Researcher: The target is an Smr domain-containing protein from Fusobacteriaceae.

Target sequence: MVIDLHEMNRNEAIRFFIDKYNEAFRGGYREEITVIHGYGSSGRGGVIKKELREFLDSHRGYLTYTVATNPGSTLVTPLKAINEMQDMISMEVLEFCRISPKTMDKIKGNFFKKYKNNEINACVKRLVKQGYLTVNLKKNGEVYQTKK

Starting minibinder: QRLMSDATIAAALARLDELEKELPPDDAQGQHMLRVFRRLLQTDVIRNFPKPFFRRALFHFARYVRRQAAAQ

Here is the predicted structure of the unmutated complex.
Amino acid sequence: MVIDLHEMNRNEAIRFFIDKYNEAFRGGYREEITVIHGYGSSGRGGVIKKELREFLDSHRGYLTYTVATNPGSTLVTPLKAINEMQDMISMEVLEFCRISPKTMDKIKGNFFKKYKNNEINACVKRLVKQGYLTVNLKKNGEVYQTKK
Amino acid sequence: QRLMSDATIAAALARLDELEKELPPDDAQGQHMLRVFRRLLQTDVIRNFPKPFFRRALFHFARYVRRQAAAQ
Repeated sequence: MVIDLHEMNRNEAIRFFIDKYNEAFRGGYREEITVIHGYGSSGRGGVIKKELREFLDSHRGYLTYTVATNPGSTLVTPLKAINEMQDMISMEVLEFCRISPKTMDKIKGNFFKKYKNNEINACVKRLVKQGYLTVNLKKNGEVYQTKK
Repeated sequence: QRLMSDATIAAALARLDELEKELPPDDAQGQHMLRVFRRLLQTDVIRNFPKPFFRRALFHFARYVRRQAAAQ
């Protein structure tokens, strides 16, 4: 499949890429994606190319990519769906639990205006699985602390 | 393993200083996120993090800042 980003502004281009990537991935597409962004120092293609490559580099493990022979294109192979907010939520939870150990109720209560309870629960479980939070059983239940 | 190093931490802090210049001073969420990133980067905890994990979060924060600046 082809995702065409040329002639977009850079904020528009990255959002459009993520939306099309996730739509295809969730629909079962697992093949190589040709991403058209343009190139050159004087065009928007150069800005989009740089922004896209920074995005792809920061998402290694969610996808792989190679430089196409055509300098206006990048070849992307999807591995996982992209979740833009997941890593931001993770930073906030890690800082909150770094200050002092927290129960799940404290974590949910701290973030209830910003994030849904299921998003917080999924974030905490993921961070424990990845080894970034430790869990200890205390008298009042499990407490979570950012790994030192 | 690709953990956060002294050079990577210094580069991230410099990036946050540049983003602070663009972030509206009355954007409470953005100012809060600046503090979160800085506090994490200034502790030994961050050295246990893989570079891609932190870089993804910082990339998304930079996009947030650009959106907020454009809305001014």

Modeller: All structures and outcomes here are computed, and none has been confirmed by experiment.

Researcher: The first mutant has Q29Y, R56L and A57L. Binder Q29 hydrogen-bonds to target K114, R56 forms a salt bridge with target D87, and A57 touches D87 and M91.

Modeller: It is a far poorer predicted binder, with no reliable pose. Leucine may crowd the space at 57, but the substitutions cannot be separated.

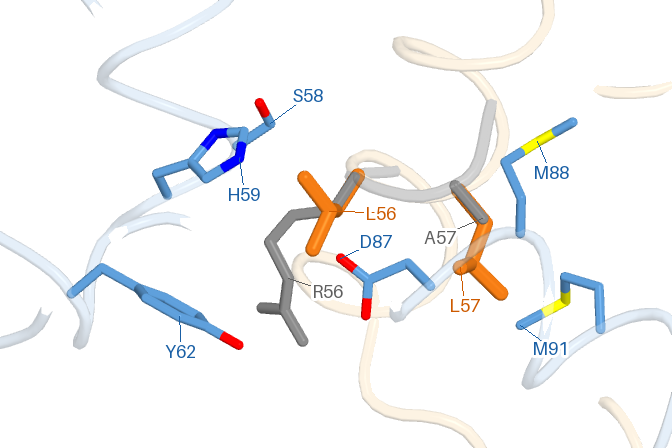
R56L and A57L overlaid on the earlier pose near target D87 and M91, with old side chains gray, new ones orange and target residues blue. These views use one predicted model apiece and draw its polar contacts as dashes; the text counts only contacts that most of the models share.

Researcher: What about Q29F, F37A and F59G? Besides Q29's bond, these involve F37 against target M88 and M91, and F59 against E51, E54 and F55.

Modeller: The modelled interaction gets weaker. F29 grazes target Y115, A37 keeps only M91, and G59 loses contact. Reduced hydrophobic packing or a glycine loosening the helix could explain it.

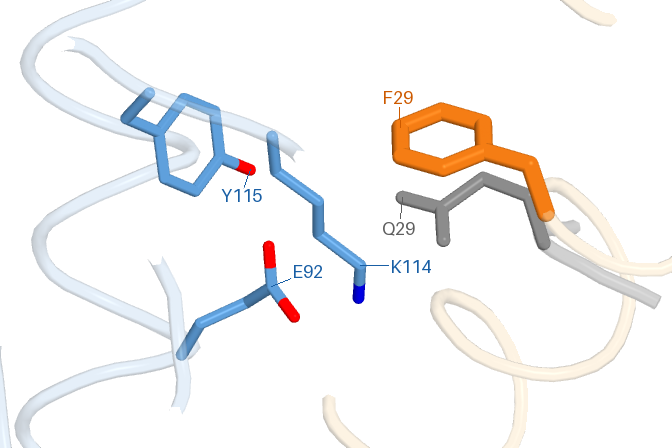
Q29F near target E92, K114 and Y115.

Researcher: And T43S with H60S? Binder T43 rests on target R98, while H60 hydrogen-bonds to H59 and touches E84 and M88.

Modeller: This is a better predicted binder and becomes the best design so far. S43 stays on R98, S60 hydrogen-bonds to target D87, and binder V45 and F49 reach target T146. Smaller side chains may let the binder settle differently, though neither substitution is isolated.

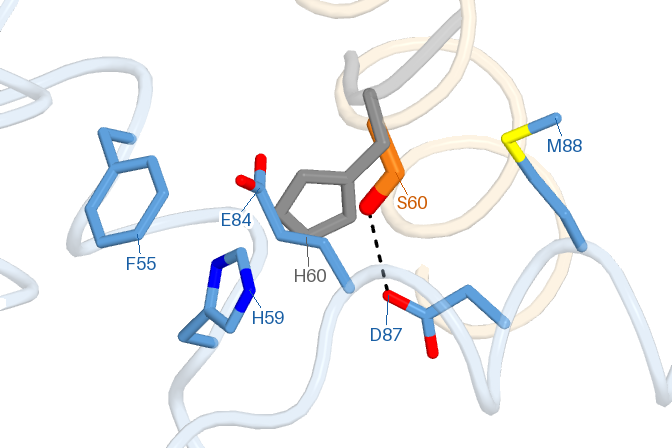
H60S near target H59, E84 and D87.

Researcher: On that background, take D27S, R39S and F59Q. Binder D27 has no stable contact, R39 lies against target E95, and F59 against E54 and F55.

Modeller: The set is predicted to be neutral, so it is not kept. S27 stays free, S39 hydrogen-bonds to target E95 and R98, and Q59 to S58. These exposed bonds may only offset the lost packing.

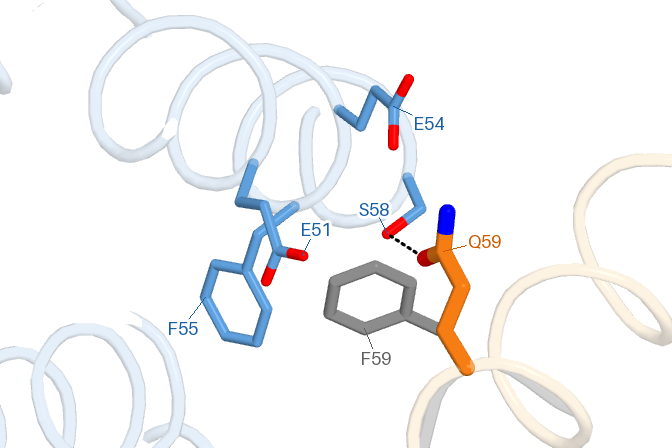
F59Q near target E54, F55 and S58.

Researcher: Suppose F53Y joins F59Y. Binder F53 sits among target M91, L94, L127 and Y132, and F59 meets E54 and F55.

Modeller: Predicted binding hardly moves. Y53 retains M91 and Y132 but loses both leucines, while Y59 adds target S58. Keeping the aromatic rings probably preserves enough packing.

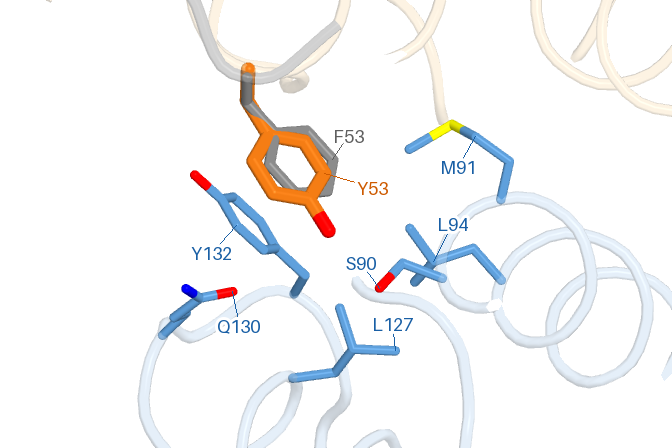
F53Y near target M91, L94, L127 and Y132.

Researcher: How about Q29W and R55T? Binder Q29 bonds to target K114, and R55 only brushes S58.

Modeller: They are expected neither to help nor to hurt. W29 lies against target M88 and hydrogen-bonds to Y115, perhaps compensating for the old bond. T55 makes no lasting contact.

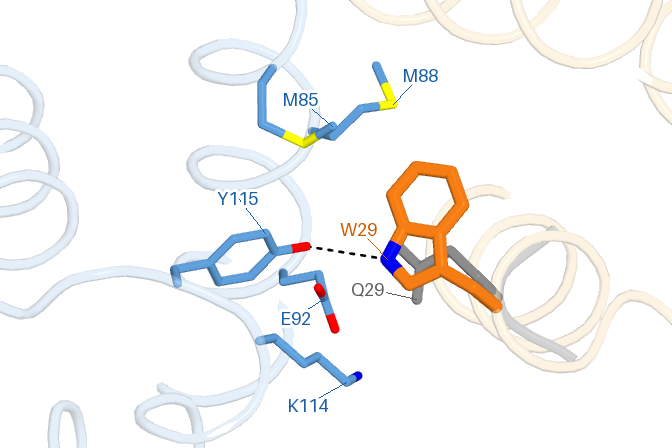
Q29W near target M88, K114 and Y115.

Researcher: Consider H32Y, D44Y and R56L. Binder H32 hydrogen-bonds to target E92, D44 grazes K148, and R56 spans S58, H59, Y62 and D87.

Modeller: These are predicted to be strongly deleterious. Y32 touches E92 without the bond, Y44 has no partner, and L56 shifts to target F55. R56L has now appeared in two large losses, so leucine may suit that polar patch badly, but it has companions both times.

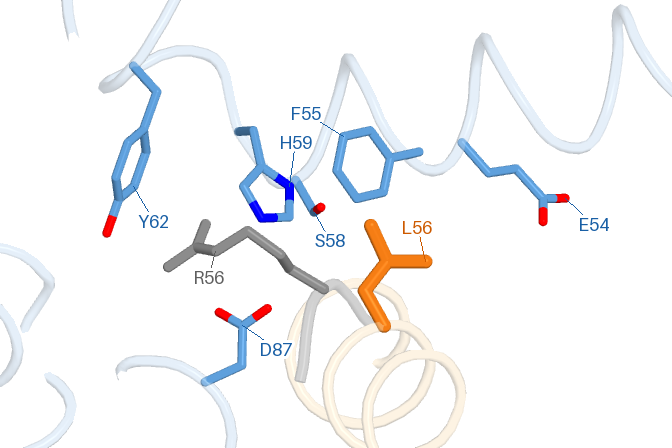
R56L near target F55, H59 and D87.

Researcher: What happens with Q29R and R66H? Binder Q29 has its K114 bond, and R66 pairs with target E51, touches N11 and lies near the positive R10.

Modeller: The modelled interaction is about as strong as before. R29 hydrogen-bonds to target Y115, and H66 just reaches N11. Relief from repulsion may balance the lost E51 pairing. Binder R56 also loses its salt bridge, suggesting that this is dispensable.

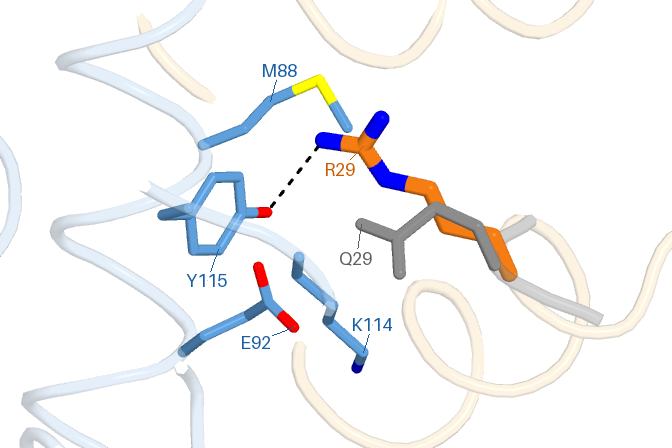
Q29R near target K114 and Y115.

Researcher: Then Q29Y, H32R and N48H? The original residues hydrogen-bond to target K114, E92 and the K148 backbone, respectively.

Modeller: No real change is predicted. Y29 bonds to target Y115, and H48 keeps the backbone bond. R32 forms a salt bridge with E92 but approaches the positive K114, which may cancel the gain.

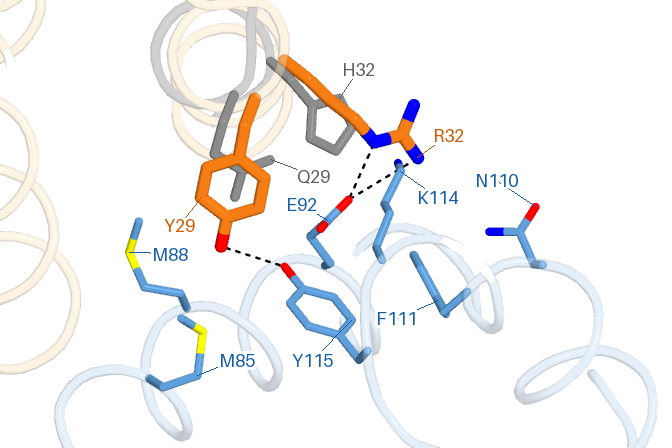
Q29Y and H32R near target M88, E92, K114 and Y115.

Researcher: Take R56D, F59W and R66Y. Binder R56 and R66 form salt bridges with target D87 and E51, and F59 touches E54 and F55.

Modeller: This mutant is a comparable predicted binder. D56 hardly touches D87, W59 rests on target S58, and Y66 loses contact. Even reversing the charge at 56 is tolerated here, so the salt bridge alone is unlikely to explain the R56L losses.

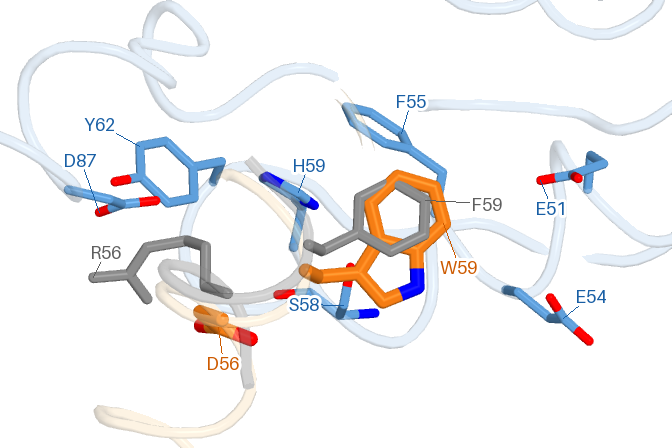
R56D and F59W near target F55, S58 and D87.

Researcher: What of D44N with S60N? Binder D44 skims target K148, while S60 touches E84 and bonds to D87.

Modeller: The pair is predicted to be neutral. N44 still skims K148, and N60 keeps serine's partners while adding a bond to target H59. Either small polar residue seems adequate at 60.

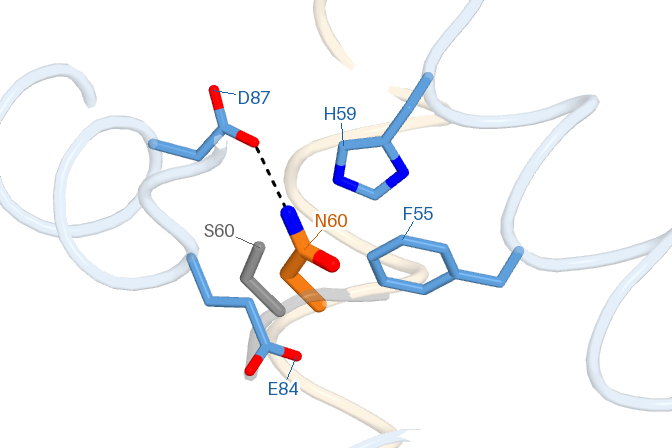
S60N near target H59, E84 and D87.

Researcher: And R39S with Y64F? Binder R39 leans on target E95, and Y64 has no regular partner.

Modeller: Modelled binding stays level. S39 again hydrogen-bonds to target E95 and R98, and F64 stays free. A short polar side chain apparently serves as well as arginine at 39.

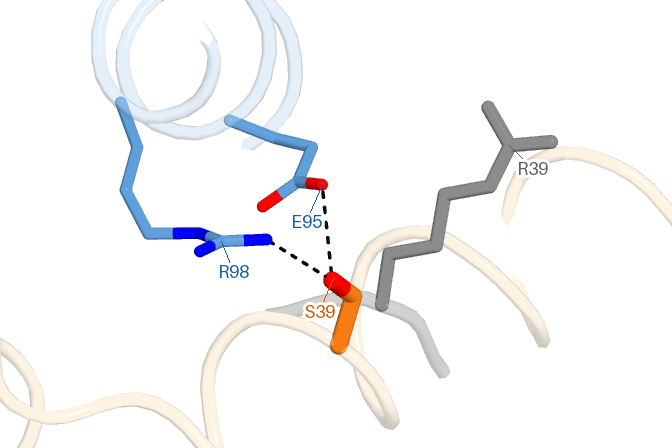
R39S near target E95 and R98.

Researcher: How do L40Q, F53N and R66Y fare? Binder L40 and F53 both cover target M91 and L94, while R66 pairs with E51.

Modeller: They are expected to hurt badly, and no dependable pose emerges. R66Y was tolerated earlier, so the likelier cause is putting polar amides on a hydrophobic patch, at 40, 53 or both.

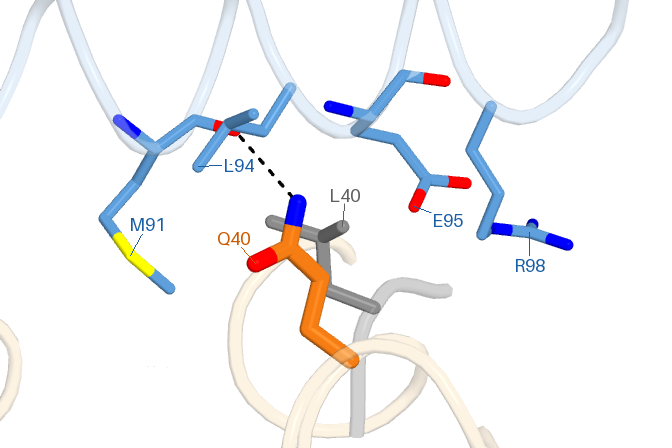
L40Q near target M91, L94 and E95.

Researcher: What about P50D and F59A? Binder P50 rests on target Y132, and F59 on E54 and F55.

Modeller: The predicted effect is negligible. D50 hydrogen-bonds to Y132, and A59 just brushes target S58. The ring at 59 looks unnecessary, so its removal probably does not explain the earlier loss with F59G.

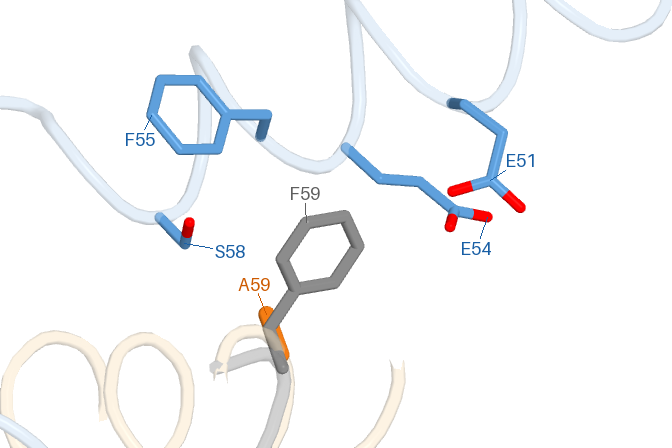
F59A near target E54, F55 and S58.

Researcher: Suppose the substitutions are F54W and F61Y. Binder F54 contacts target M91, and F61 contacts M88.

Modeller: The modelled interaction is essentially unchanged. Each new ring keeps its methionine, whose flexible side chain can probably accommodate a larger aromatic neighbour.

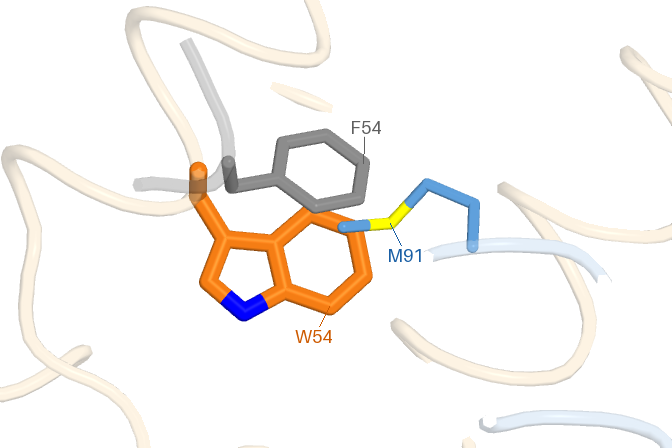
F54W beside target M91.

Researcher: Consider A57P, F59H and S60H. Binder A57 touches target M91, F59 touches E54 and F55, and S60 meets E84 and D87.

Modeller: The combination is predicted to be beneficial and becomes the best design so far. P57 fits against D87 and M91, while H59 only grazes E54. The restored H60 bonds to E84 and touches target M88, which binder F37 also regains. Snugger packing on the methionines may contribute. Since replacing H60 was part of the earlier gain, histidine cannot take the credit alone.

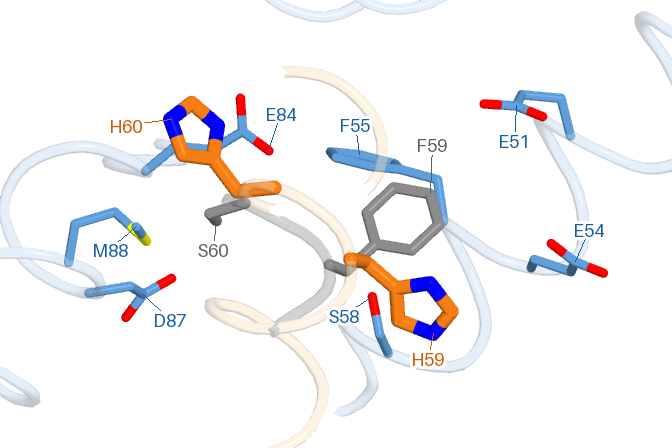
S60H and F59H near target E54, E84, D87 and M88.

Researcher: From there, what of V45I, R66K and A70I? Binder V45 touches target R98, T146, K147 and K148, R66 engages R10, N11 and E51, and A70 grazes N11.

Modeller: The result is a poorer predicted binder. I45 loses K147, K66 retains only the E51 salt bridge, and I70 settles against N11. Binder F49 also leaves target L94. As other replacements at 66 were tolerated, isoleucine may be disturbing the loop around 45, though the contacts do not settle it.

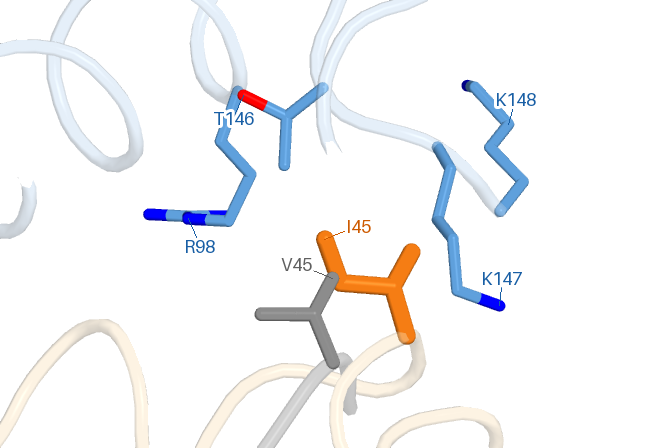
V45I near target R98, T146, K147 and K148.

Researcher: And M33L, L40Y and N48H? Binder M33 lies on target M88 and E92, L40 on M91, L94 and E95, and N48 bonds to the backbone of K147 and K148.

Modeller: The modelled interaction gets much weaker, leaving no trustworthy pose. N48H was tolerated before, so tyrosine may be too bulky at 40, or branched leucine may fit poorly at 33.

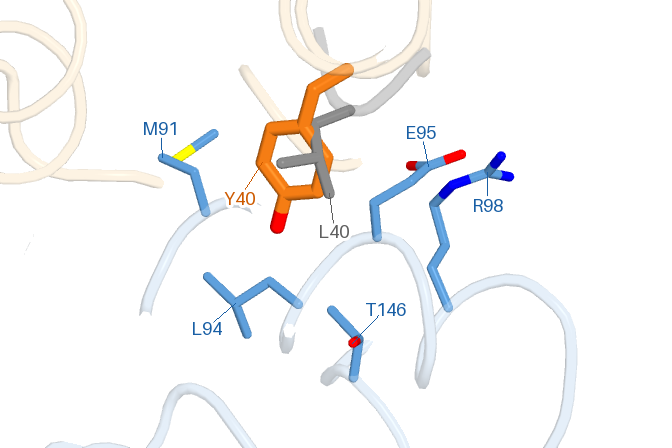
L40Y near target M91, L94 and E95.

Researcher: Which design is best overall?

Modeller: The one carrying T43S, A57P and F59H, with histidine back at 60. It is a far better predicted binder than the start and has a confidently modelled interface.

Final sequence: QRLMSDATIAAALARLDELEKELPPDDAQGQHMLRVFRRLLQSDVIRNFPKPFFRRPLHHFARYVRRQAAAQ

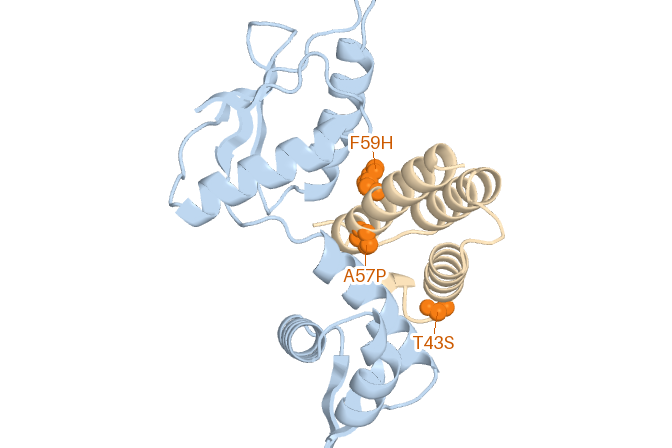
The final complex, with the target pale blue, the binder pale orange and side chains that differ from the start as orange spheres.

Researcher: What does this target want from a binder?

Modeller: The predictions favor hydrophobic cover over target M88, M91, L94 and Y132, supplied by binder M33, V36, F37, L40, F49, F53, F54 and F61. They favor leucine at 40, aromatics at 53, 54 and 61, and a compact residue at 57. Position 60 suits a hydrogen-bonding side chain facing target E84 and D87, while binder S43, V45 and N48 meet target R98 and the chain's end. Positions 29, 39, 59 and 66 tolerate variety, and extra polar contacts at the edges bring little predicted gain.

With the caution that substitutions came in groups, the predictions argue most against polar or bulky replacements at 40, a small polar residue at 53, and leucine at 56 or 57. They also give some reason to avoid alanine at 37, glycine at 59 and isoleucine at 45.